# Designing a minibinder against an LprI-like protein from Bordetella

The target was a protein from an unclassified Bordetella, annotated as containing a lysozyme inhibitor LprI-like N-terminal domain. The site combined a helical surface with a neighboring pair of strands.

Target sequence, possibly a single domain: MTGMACGATDARAAGCAKPRSAFDQVYCSGNMFSQTNHDLNTAYADLRKHMKPSQQEMLRKGQKAWIRKREEQCSIEKPDGYYVNLDCAVSLTQERLSFIKERERECKRGGCEDSQLGG

Starting binder, 92 residues: QEEEEEEYELDINGKKILIIPPVDEDDKDGPDYLVIFAIDDNGKFNSKKLTKKERRKAILIFLKLLKGGGKKKVKVEEDEEALLFLLDDDDD

Computed backbone of the complex, before any changes:
Amino acid sequence: MTGMACGATDARAAGCAKPRSAFDQVYCSGNMFSQTNHDLNTAYADLRKHMKPSQQEMLRKGQKAWIRKREEQCSIEKPDGYYVNLDCAVSLTQERLSFIKERERECKRGGCEDSQLGG
Amino acid sequence: QEEEEEEYELDINGKKILIIPPVDEDDKDGPDYLVIFAIDDNGKFNSKKLTKKERRKAILIFLKLLKGGGKKKVKVEEDEEALLFLLDDDDD
């Protein structure tokens, strides 16, 4: 047991692979969402550094639209409460993170395409 | 495990907001739903009293409590809301 033994093998990390209670599931998914969202923030800020102001504005509008889509897809308002699917939020955020990182790679190579910055 | 033990009660704009893990009665599609609702003075649930900003703020407070803010109170700044959604420049 050598690979993740230093700090990643604690019960918290291991217990999140298959949580057995609703509390454990929300705890694990919430922490993943928080971390993935932070990674997205960092990648988004890094991407903007390679862009002209007009491209930054297009990216900002696209990001805001994506945030609204994440809200719409991952949450449901019901008469008894507002339901947020945290695994859905994590998955969409991971996809957006990949999208943003791919755009940064392209911009670094001189290929910033305005038509993709909104998407 | 009892739902009451793991409930989070917040105060946002003078509204009492309860955040609980979903009750897994027979849920096959999404056992990790987080449920957010306002509680009126009579102790009744009323999700229609929550604006989108309030729901987002409740989510942010919950995430901060998970990260070991550890305290009974958690303050959410406007830039933290933008950080969750990456956009602090609109502030709508």

All structures and effects on binding here came from a prediction model, not from laboratory measurements. Every substitution was made in the binder, and each mutant was built on and compared with the baseline, the best design up to that point.

## 1. Positions 34, 35 and 83

This mutant had tyrosine in place of Leu34, isoleucine in place of Val35 and tyrosine in place of Leu83. Leu34 had paired its backbone with target Val84 and touched target Leu86. Val35 had rested on target Tyr83, and Leu83 had made a backbone hydrogen bond to target Asn41.

The model indicated a weaker interface. It could not place the binder reliably, so no single substitution could be blamed.

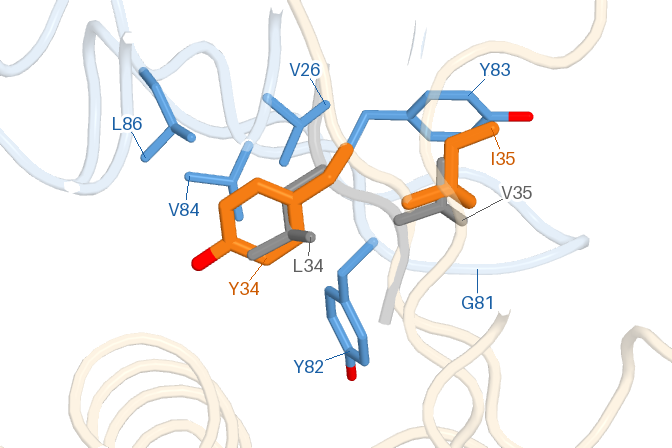
Tyrosine in place of Leu34 and isoleucine in place of Val35 near target Tyr83, Val84 and Leu86, with old side chains gray, new ones orange and target residues blue. Here and below, any dashes link polar atoms that lie close in one sampled model; the text follows the consensus of the predictions, so the two can differ.

## 2. Positions 63, 67 and 85

Isoleucine went in place of both Leu63 and Phe85, and methionine in place of Lys67. Leu63 had lain against target Gly30 and Phe33, and Phe85 against target Ile67. Lys67 had only grazed target Asn31, Ser34 and Gln35.

Predicted affinity was compromised. The binder's position was too uncertain to reveal why.

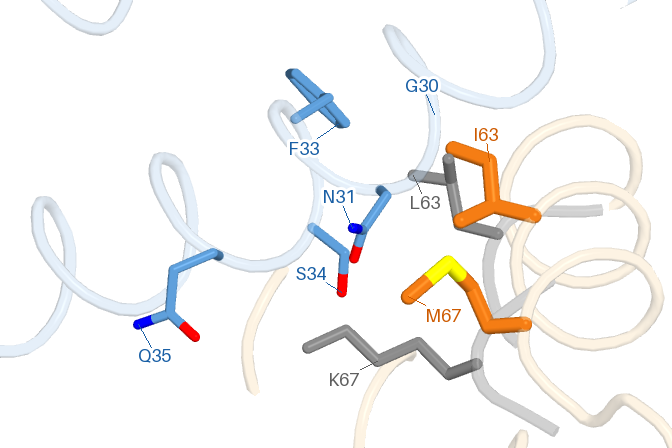
Isoleucine in place of Leu63 and methionine in place of Lys67, near target Gly30, Phe33 and Ser34.

## 3. Position 66

The sole substitution was tyrosine in place of Leu66, a loop residue that had rested on target Tyr27 and Gly30.

Modelled binding deteriorated, and no dependable complex emerged. The larger ring may have fitted poorly with the binder seated as it then was.

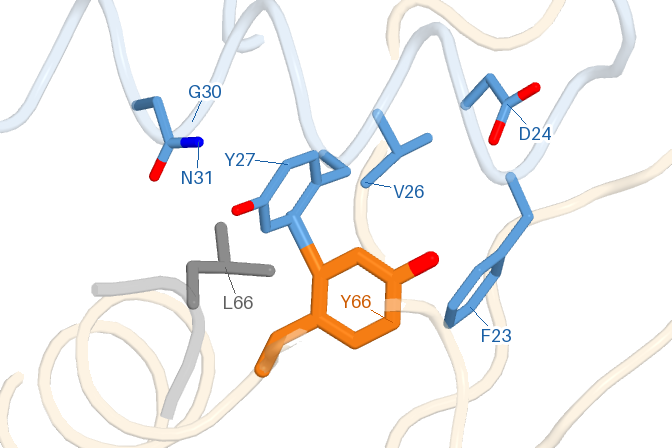
Tyrosine in place of Leu66, near target Tyr27, Gly30 and Asn31.

## 4. Positions 34, 66 and 83

This mutant carried alanine in place of Leu34, proline in place of Leu66 and valine in place of Leu83. These leucines had touched target Val84 and Leu86, Tyr27 and Gly30, and Asn41, respectively.

The predicted effect was unfavorable for binding, and the docking was unreliable. Shrinking all three side chains may have removed too much nonpolar surface.

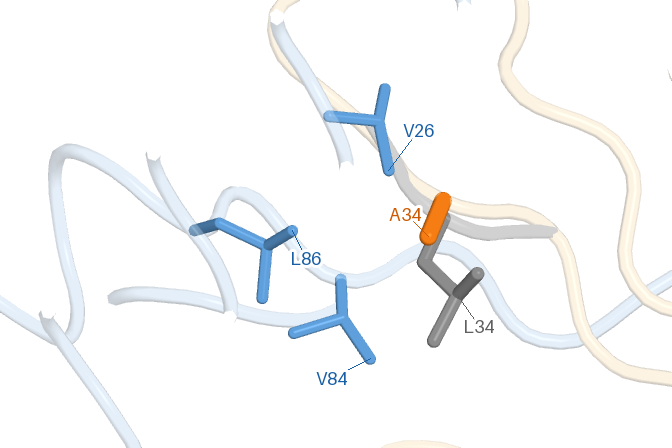
Alanine in place of Leu34, near target Val26, Val84 and Leu86.

## 5. Positions 6, 32 and 62

Tyrosine went in place of Glu6, leucine in place of Asp32 and valine in place of Phe62. Glu6 had touched target Phe23, and Phe62 target Val26. Asp32 had hydrogen-bonded to target Gln25 and Ser29 while lying near the similarly charged target Asp87.

According to the model, the interface weakened. Without a trustworthy structure, the three effects could not be separated.

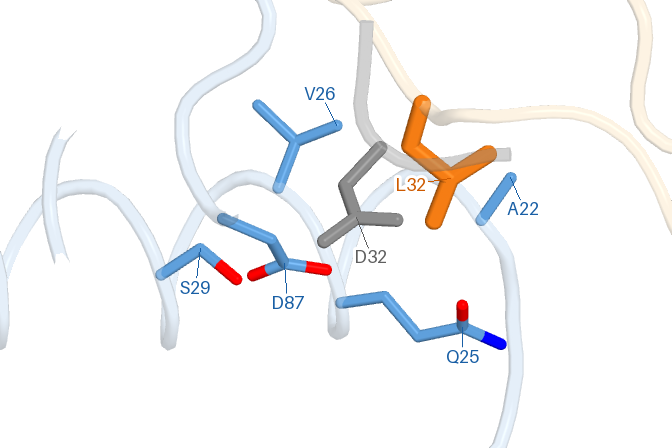
Leucine in place of Asp32, near target Gln25, Ser29 and Asp87.

## 6. Positions 1, 33 and 35

The substitutions were aspartate in place of Gln1, leucine in place of Tyr33 and tyrosine in place of Val35. Gln1 had no lasting contact. Tyr33 had covered target Tyr83, Val84 and Asn85, and Val35 had also touched that tyrosine.

Computed affinity fell, with no well-defined binding arrangement. Rearranging bulk along the binder's strand may have spoiled its fit around target Tyr83.

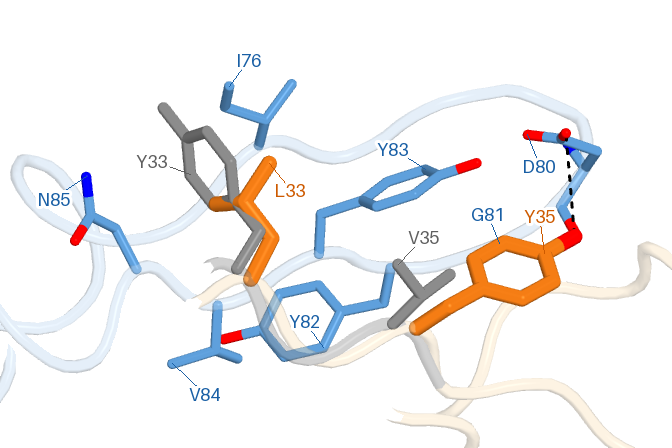
Leucine in place of Tyr33 and tyrosine in place of Val35, near target Tyr83, Val84 and Asn85.

## 7. Position 63

This mutant had alanine in place of Leu63, the helix residue lying against target Gly30 and Phe33.

Predicted binding remained comparable, and the baseline was kept. Ala63 touched target Gly30 and Ser34, while binder Ile59 and Leu60 picked up target Phe33, perhaps compensating for the smaller side chain. Binder Ser47 lost its contacts with target Lys78 and Gly81.

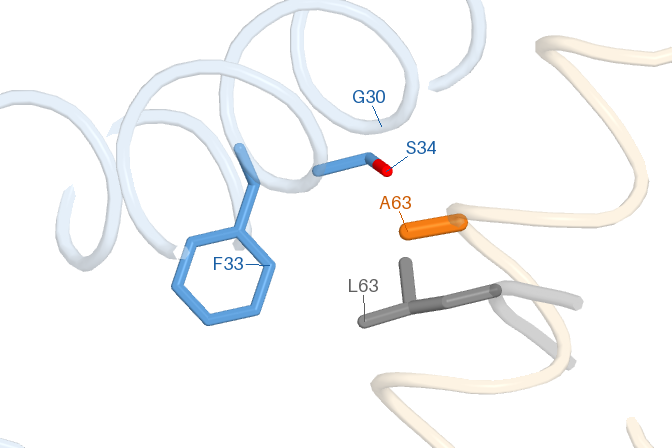
Alanine in place of Leu63, near target Gly30, Phe33 and Ser34.

## 8. Positions 34, 47 and 84

Valine went in place of Leu34, methionine in place of Ser47 and alanine in place of Leu84. Leu34 had met target Val84 and Leu86, Ser47 had hydrogen-bonded to the backbone of target Lys78, and Leu84 had touched target Phe33 and Asn37.

The combination was computed to be unfavorable for binding and gave no credible complex. Shortening both leucines may have cost hydrophobic packing.

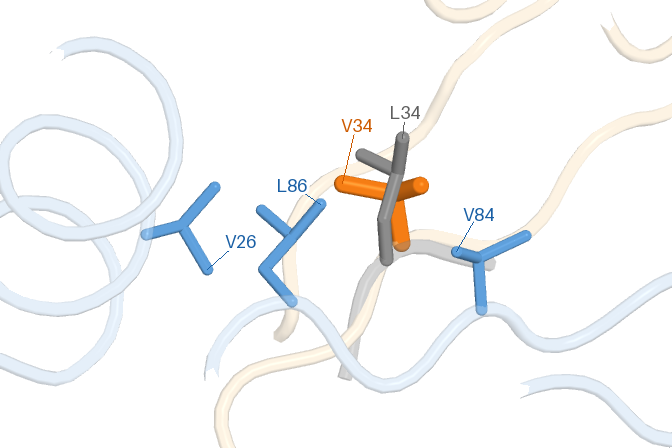
Valine in place of Leu34, near target Val26, Val84 and Leu86.

## 9. Positions 6, 55 and 84

This mutant had tyrosine in place of Glu6, tryptophan in place of Arg55 and aspartate in place of Leu84. Glu6 had touched target Phe23, and Leu84 target Phe33 and Asn37. Arg55 had leaned on target Tyr82 and formed a salt bridge with target Glu77.

The model predicted a weaker interface and left the binder's placement unresolved. Losing the salt bridge, or bringing a charge near target Phe33, could have contributed.

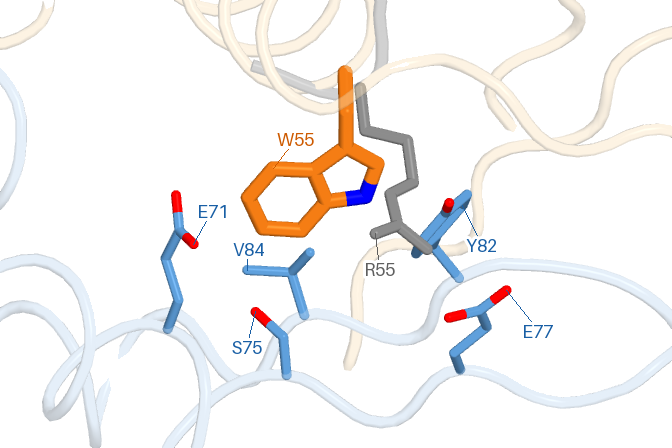
Tryptophan in place of Arg55, near target Glu77 and Tyr82.

## 10. Position 1

Isoleucine went in place of Gln1, which had no persistent contact with the target.

Predicted affinity was essentially unaltered, so the baseline stayed. Ile1 did not engage the target either, which probably explained the result. Binder Ser47 again lost its contacts, suggesting they mattered little.

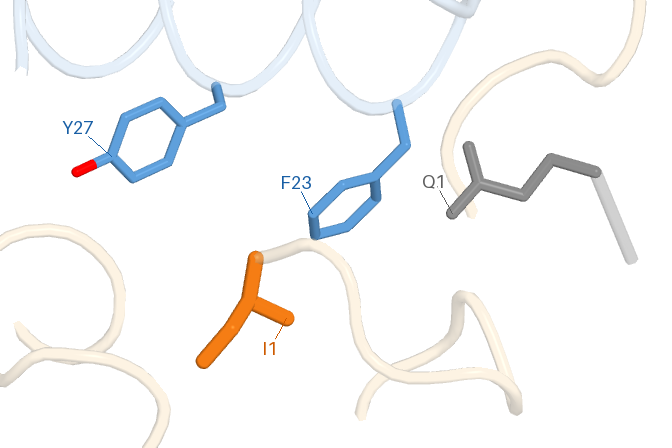
Isoleucine in place of Gln1, with target Phe23 and Tyr27 and the old binder superimposed on the new pose.

## 11. Position 66

This mutant had tryptophan in place of Leu66, which had sat against target Tyr27 and Gly30.

Binding was predicted to deteriorate, and the model settled on no reliable arrangement. As with tyrosine, a large ring seemed hard to accommodate in this baseline.

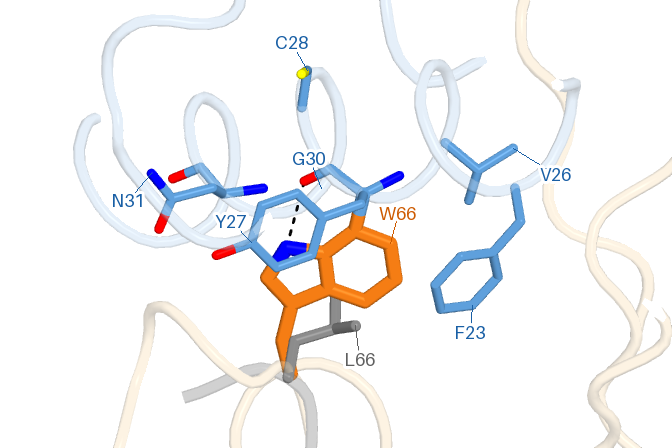
Tryptophan in place of Leu66, near target Tyr27, Gly30 and Asn31.

## 12. Positions 6, 32 and 82

Isoleucine went in place of Glu6, valine in place of Asp32 and glutamine in place of Ala82. Glu6 had touched target Phe23, and Ala82 had no regular partner. Asp32 had bonded to target Gln25 and Ser29, close to the negative target Asp87.

The predicted effect was favorable for binding, and this mutant became the baseline. Ile6 kept the contact with target Phe23, and Gln82 remained unengaged. Val32 nestled against target Gln25 and Val26 and formed a backbone hydrogen bond with target Leu86.

Relieving charge repulsion and extending the strand pairing may have helped, although no substitution was tested alone. Leucine had also removed that charge in mutant 5, so valine's preference for strands or the accompanying substitutions probably mattered.

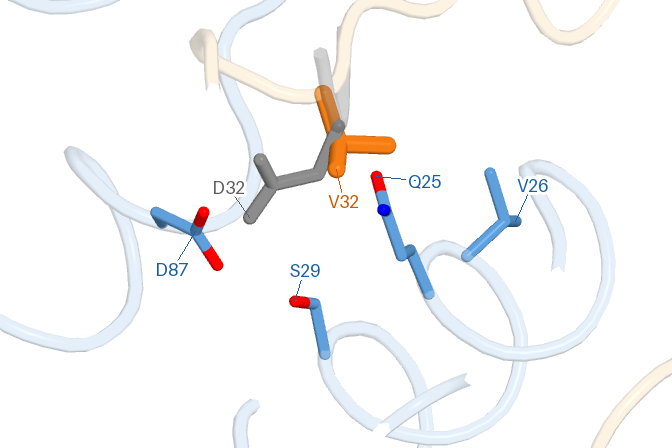
Valine in place of Asp32, near target Gln25, Val26, Ser29 and Asp87.

## 13. Positions 28, 55 and 80

The substitutions were arginine in place of Lys28, histidine in place of Arg55 and alanine in place of Glu80. Lys28 had brushed target Gln25, Arg55 had rested on target Tyr82, and Glu80 had no stable contact.

The modelled interface weakened greatly, leaving no dependable structure. Shorter, mostly uncharged histidine may have suited the region near target Glu77 poorly, but the cause was not isolated.

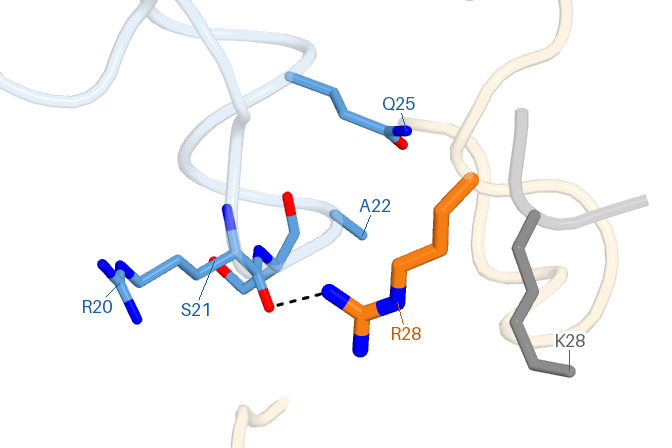
Arginine in place of Lys28, near target Ser21, Ala22 and Gln25.

## 14. Positions 36, 62 and 87

Valine went in place of Ile36, glutamate in place of Phe62 and phenylalanine in place of Leu87. Ile36 had paired its backbone with target Tyr82, Phe62 had touched target Val26, and Leu87 target Arg68.

Predicted affinity was compromised. Val36 preserved the backbone bond, Phe87 lay against target Arg60, and binder Phe37 and Phe45 reached target Asp80. Glu62 held no steady contact, so lost hydrophobic cover over target Val26 was one plausible cause.

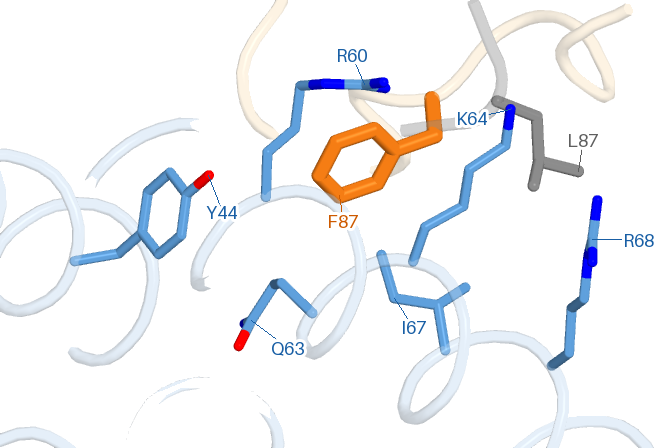
Phenylalanine in place of Leu87, near target Arg60, Lys64 and Arg68.

## 15. Position 21

This mutant had leucine in place of Pro21, a strand residue that in this baseline only skimmed target Val26.

Predicted binding improved greatly, making this the new baseline. Leu21 packed against target Ala22, Phe23 and Val26, and binder Phe45 gained contact with target Asp80. The longer side chain probably filled the nonpolar patch better, and removing proline may also have eased the binder's strand geometry.

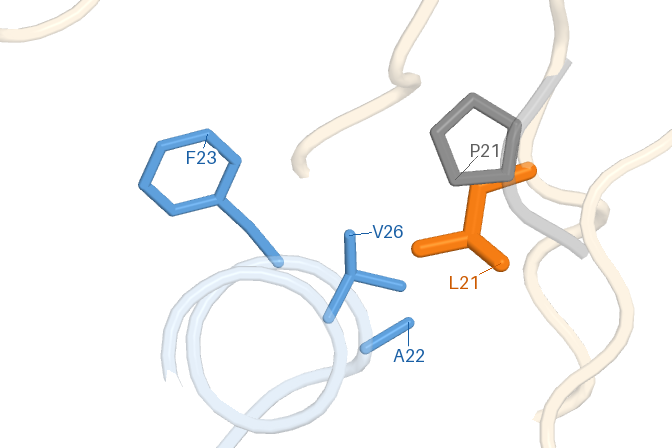
Leucine in place of Pro21, near target Ala22, Phe23 and Val26.

## 16. Positions 30, 33 and 63

Aspartate went in place of Gly30, phenylalanine in place of Tyr33 and tyrosine in place of Leu63. Binder Gly30 had no consistent partner. Tyr33 had covered target Ile76, Tyr83, Val84 and Asn85, and Leu63 had touched target Gly30 and Phe33.

The modelled effect was unfavorable for binding. Asp30 grazed target Gln25, Phe33 kept its predecessor's contacts except target Ile76, and Tyr63 moved to target Ser34, making a backbone hydrogen bond. The binder shifted, bringing its Val23 onto target Ala22 and Phe23 but taking its Phe62 off target Val26. These mixed changes did not identify a cause.

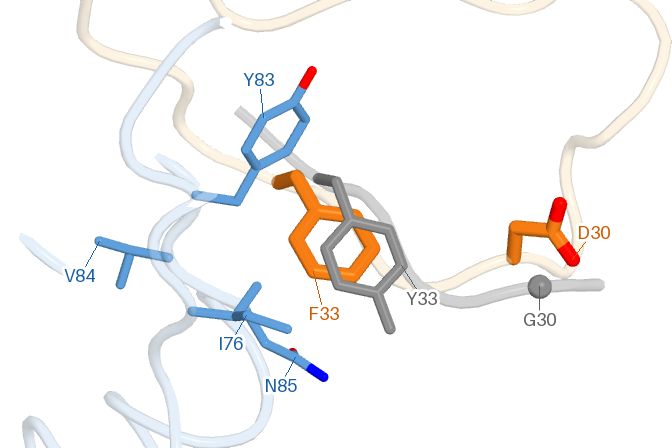
Phenylalanine in place of Tyr33 and aspartate in place of Gly30, with target Ile76, Tyr83, Val84 and Asn85.

## 17. Position 66

Tyrosine went in place of Leu66, which still rested on target Tyr27 and Gly30.

The model indicated a stronger interface, and the mutant became the baseline. Tyr66 hydrogen-bonded to the backbone of target Tyr27 and lay across target Gly30, Asn31 and Ser34. The binder shifted, with its Leu21 leaving target Ala22 and reaching target Leu86, and its Phe62 leaving target Val26.

The same substitution had lowered predicted binding in mutant 3. The changes retained since then may have anchored the binder well enough to reseat around the ring.

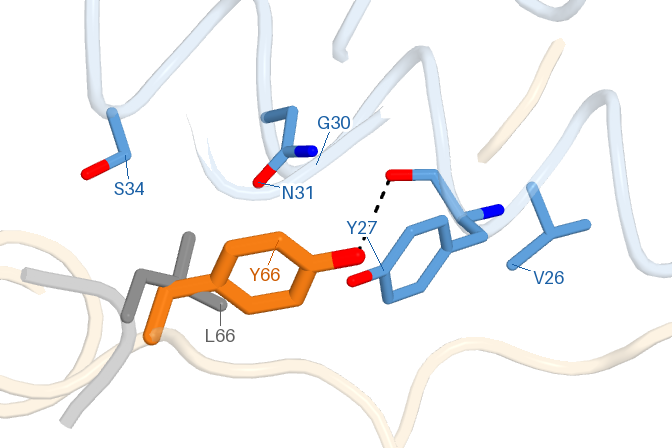
Tyrosine in place of Leu66, near target Tyr27, Gly30, Asn31 and Ser34, with the old binder superimposed on the new pose.

## 18. Positions 55, 60 and 86

This mutant had lysine in place of Arg55, glutamate in place of Leu60 and isoleucine in place of Leu86. Arg55 had bridged to target Glu77 and leaned on target Tyr82. Leu60 had no lasting contact, and Leu86 had touched target Ile67.

Predicted affinity improved, and all three substitutions were retained. Lys55 preserved arginine's interactions, Glu60 stayed unengaged, and Ile86 touched target Tyr44, Gln63 and Ile67. Binder Glu4 gained a backbone hydrogen bond to target Tyr27, while binder Ile6 left target Phe23 and Val26. Isoleucine's broader packing may have helped, though it was not tested separately.

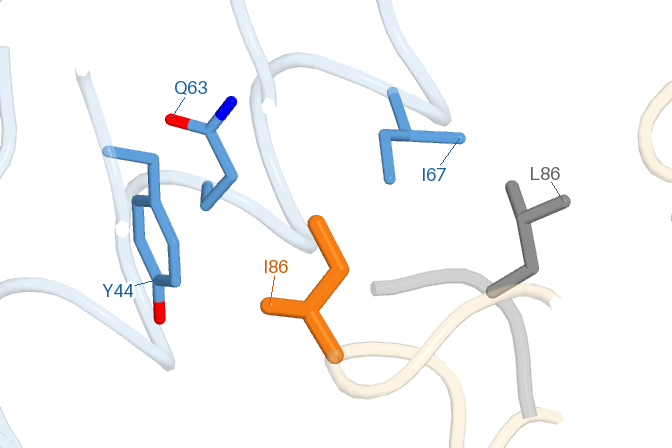
Isoleucine in place of Leu86, near target Tyr44, Gln63 and Ile67, with the old binder superimposed on the new pose.

## What the predictions favored

Mutant 18 was the best overall, with a confidently modelled interface and far better predicted binding than the start. It carried Ile6, Leu21, Val32, Lys55, Glu60, Tyr66, Gln82 and Ile86.

Final binder: QEEEEIEYELDINGKKILIILPVDEDDKDGPVYLVIFAIDDNGKFNSKKLTKKEKRKAIEIFLKLYKGGGKKKVKVEEDEEQLLFILDDDDD

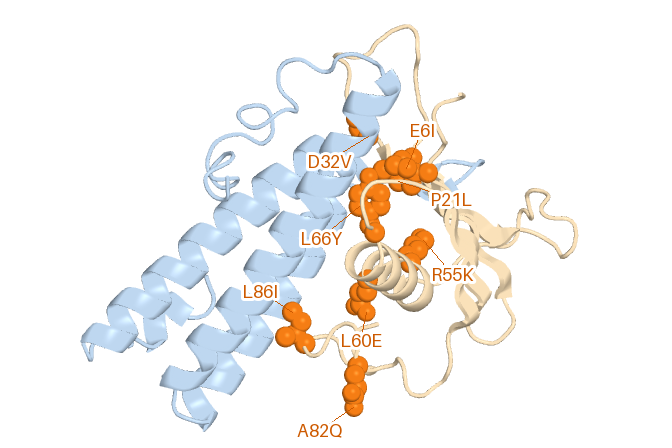
The final complex, with the target pale blue, the binder pale orange and side chains differing from the start as orange spheres.

The predictions favored a binder strand whose Val32, Leu34 and Ile36 paired backbones with target Leu86, Val84 and Tyr82, with binder Tyr33 and Val35 covering target Tyr83. The clearest single gain came from leucine at binder position 21, beside nonpolar target Val26. Tyrosine at binder position 66 suited the helix around target Gly30, but only in the later baseline.

The model also favored long, positive side chains at binder positions 55 and 56, facing target Glu77 and Glu71. Binder Ile86 supplied hydrophobic packing against target Tyr44 and Ile67, and binder Asp88 a salt bridge to target Arg60.

Features to avoid, on these predictions, were proline at binder position 21 and large rings at 66 in an otherwise unchanged starting binder. Evidence from combined substitutions also argued, less firmly, against an acid at binder position 32 or 62, resizing Leu34, and removing the positive charge at 55.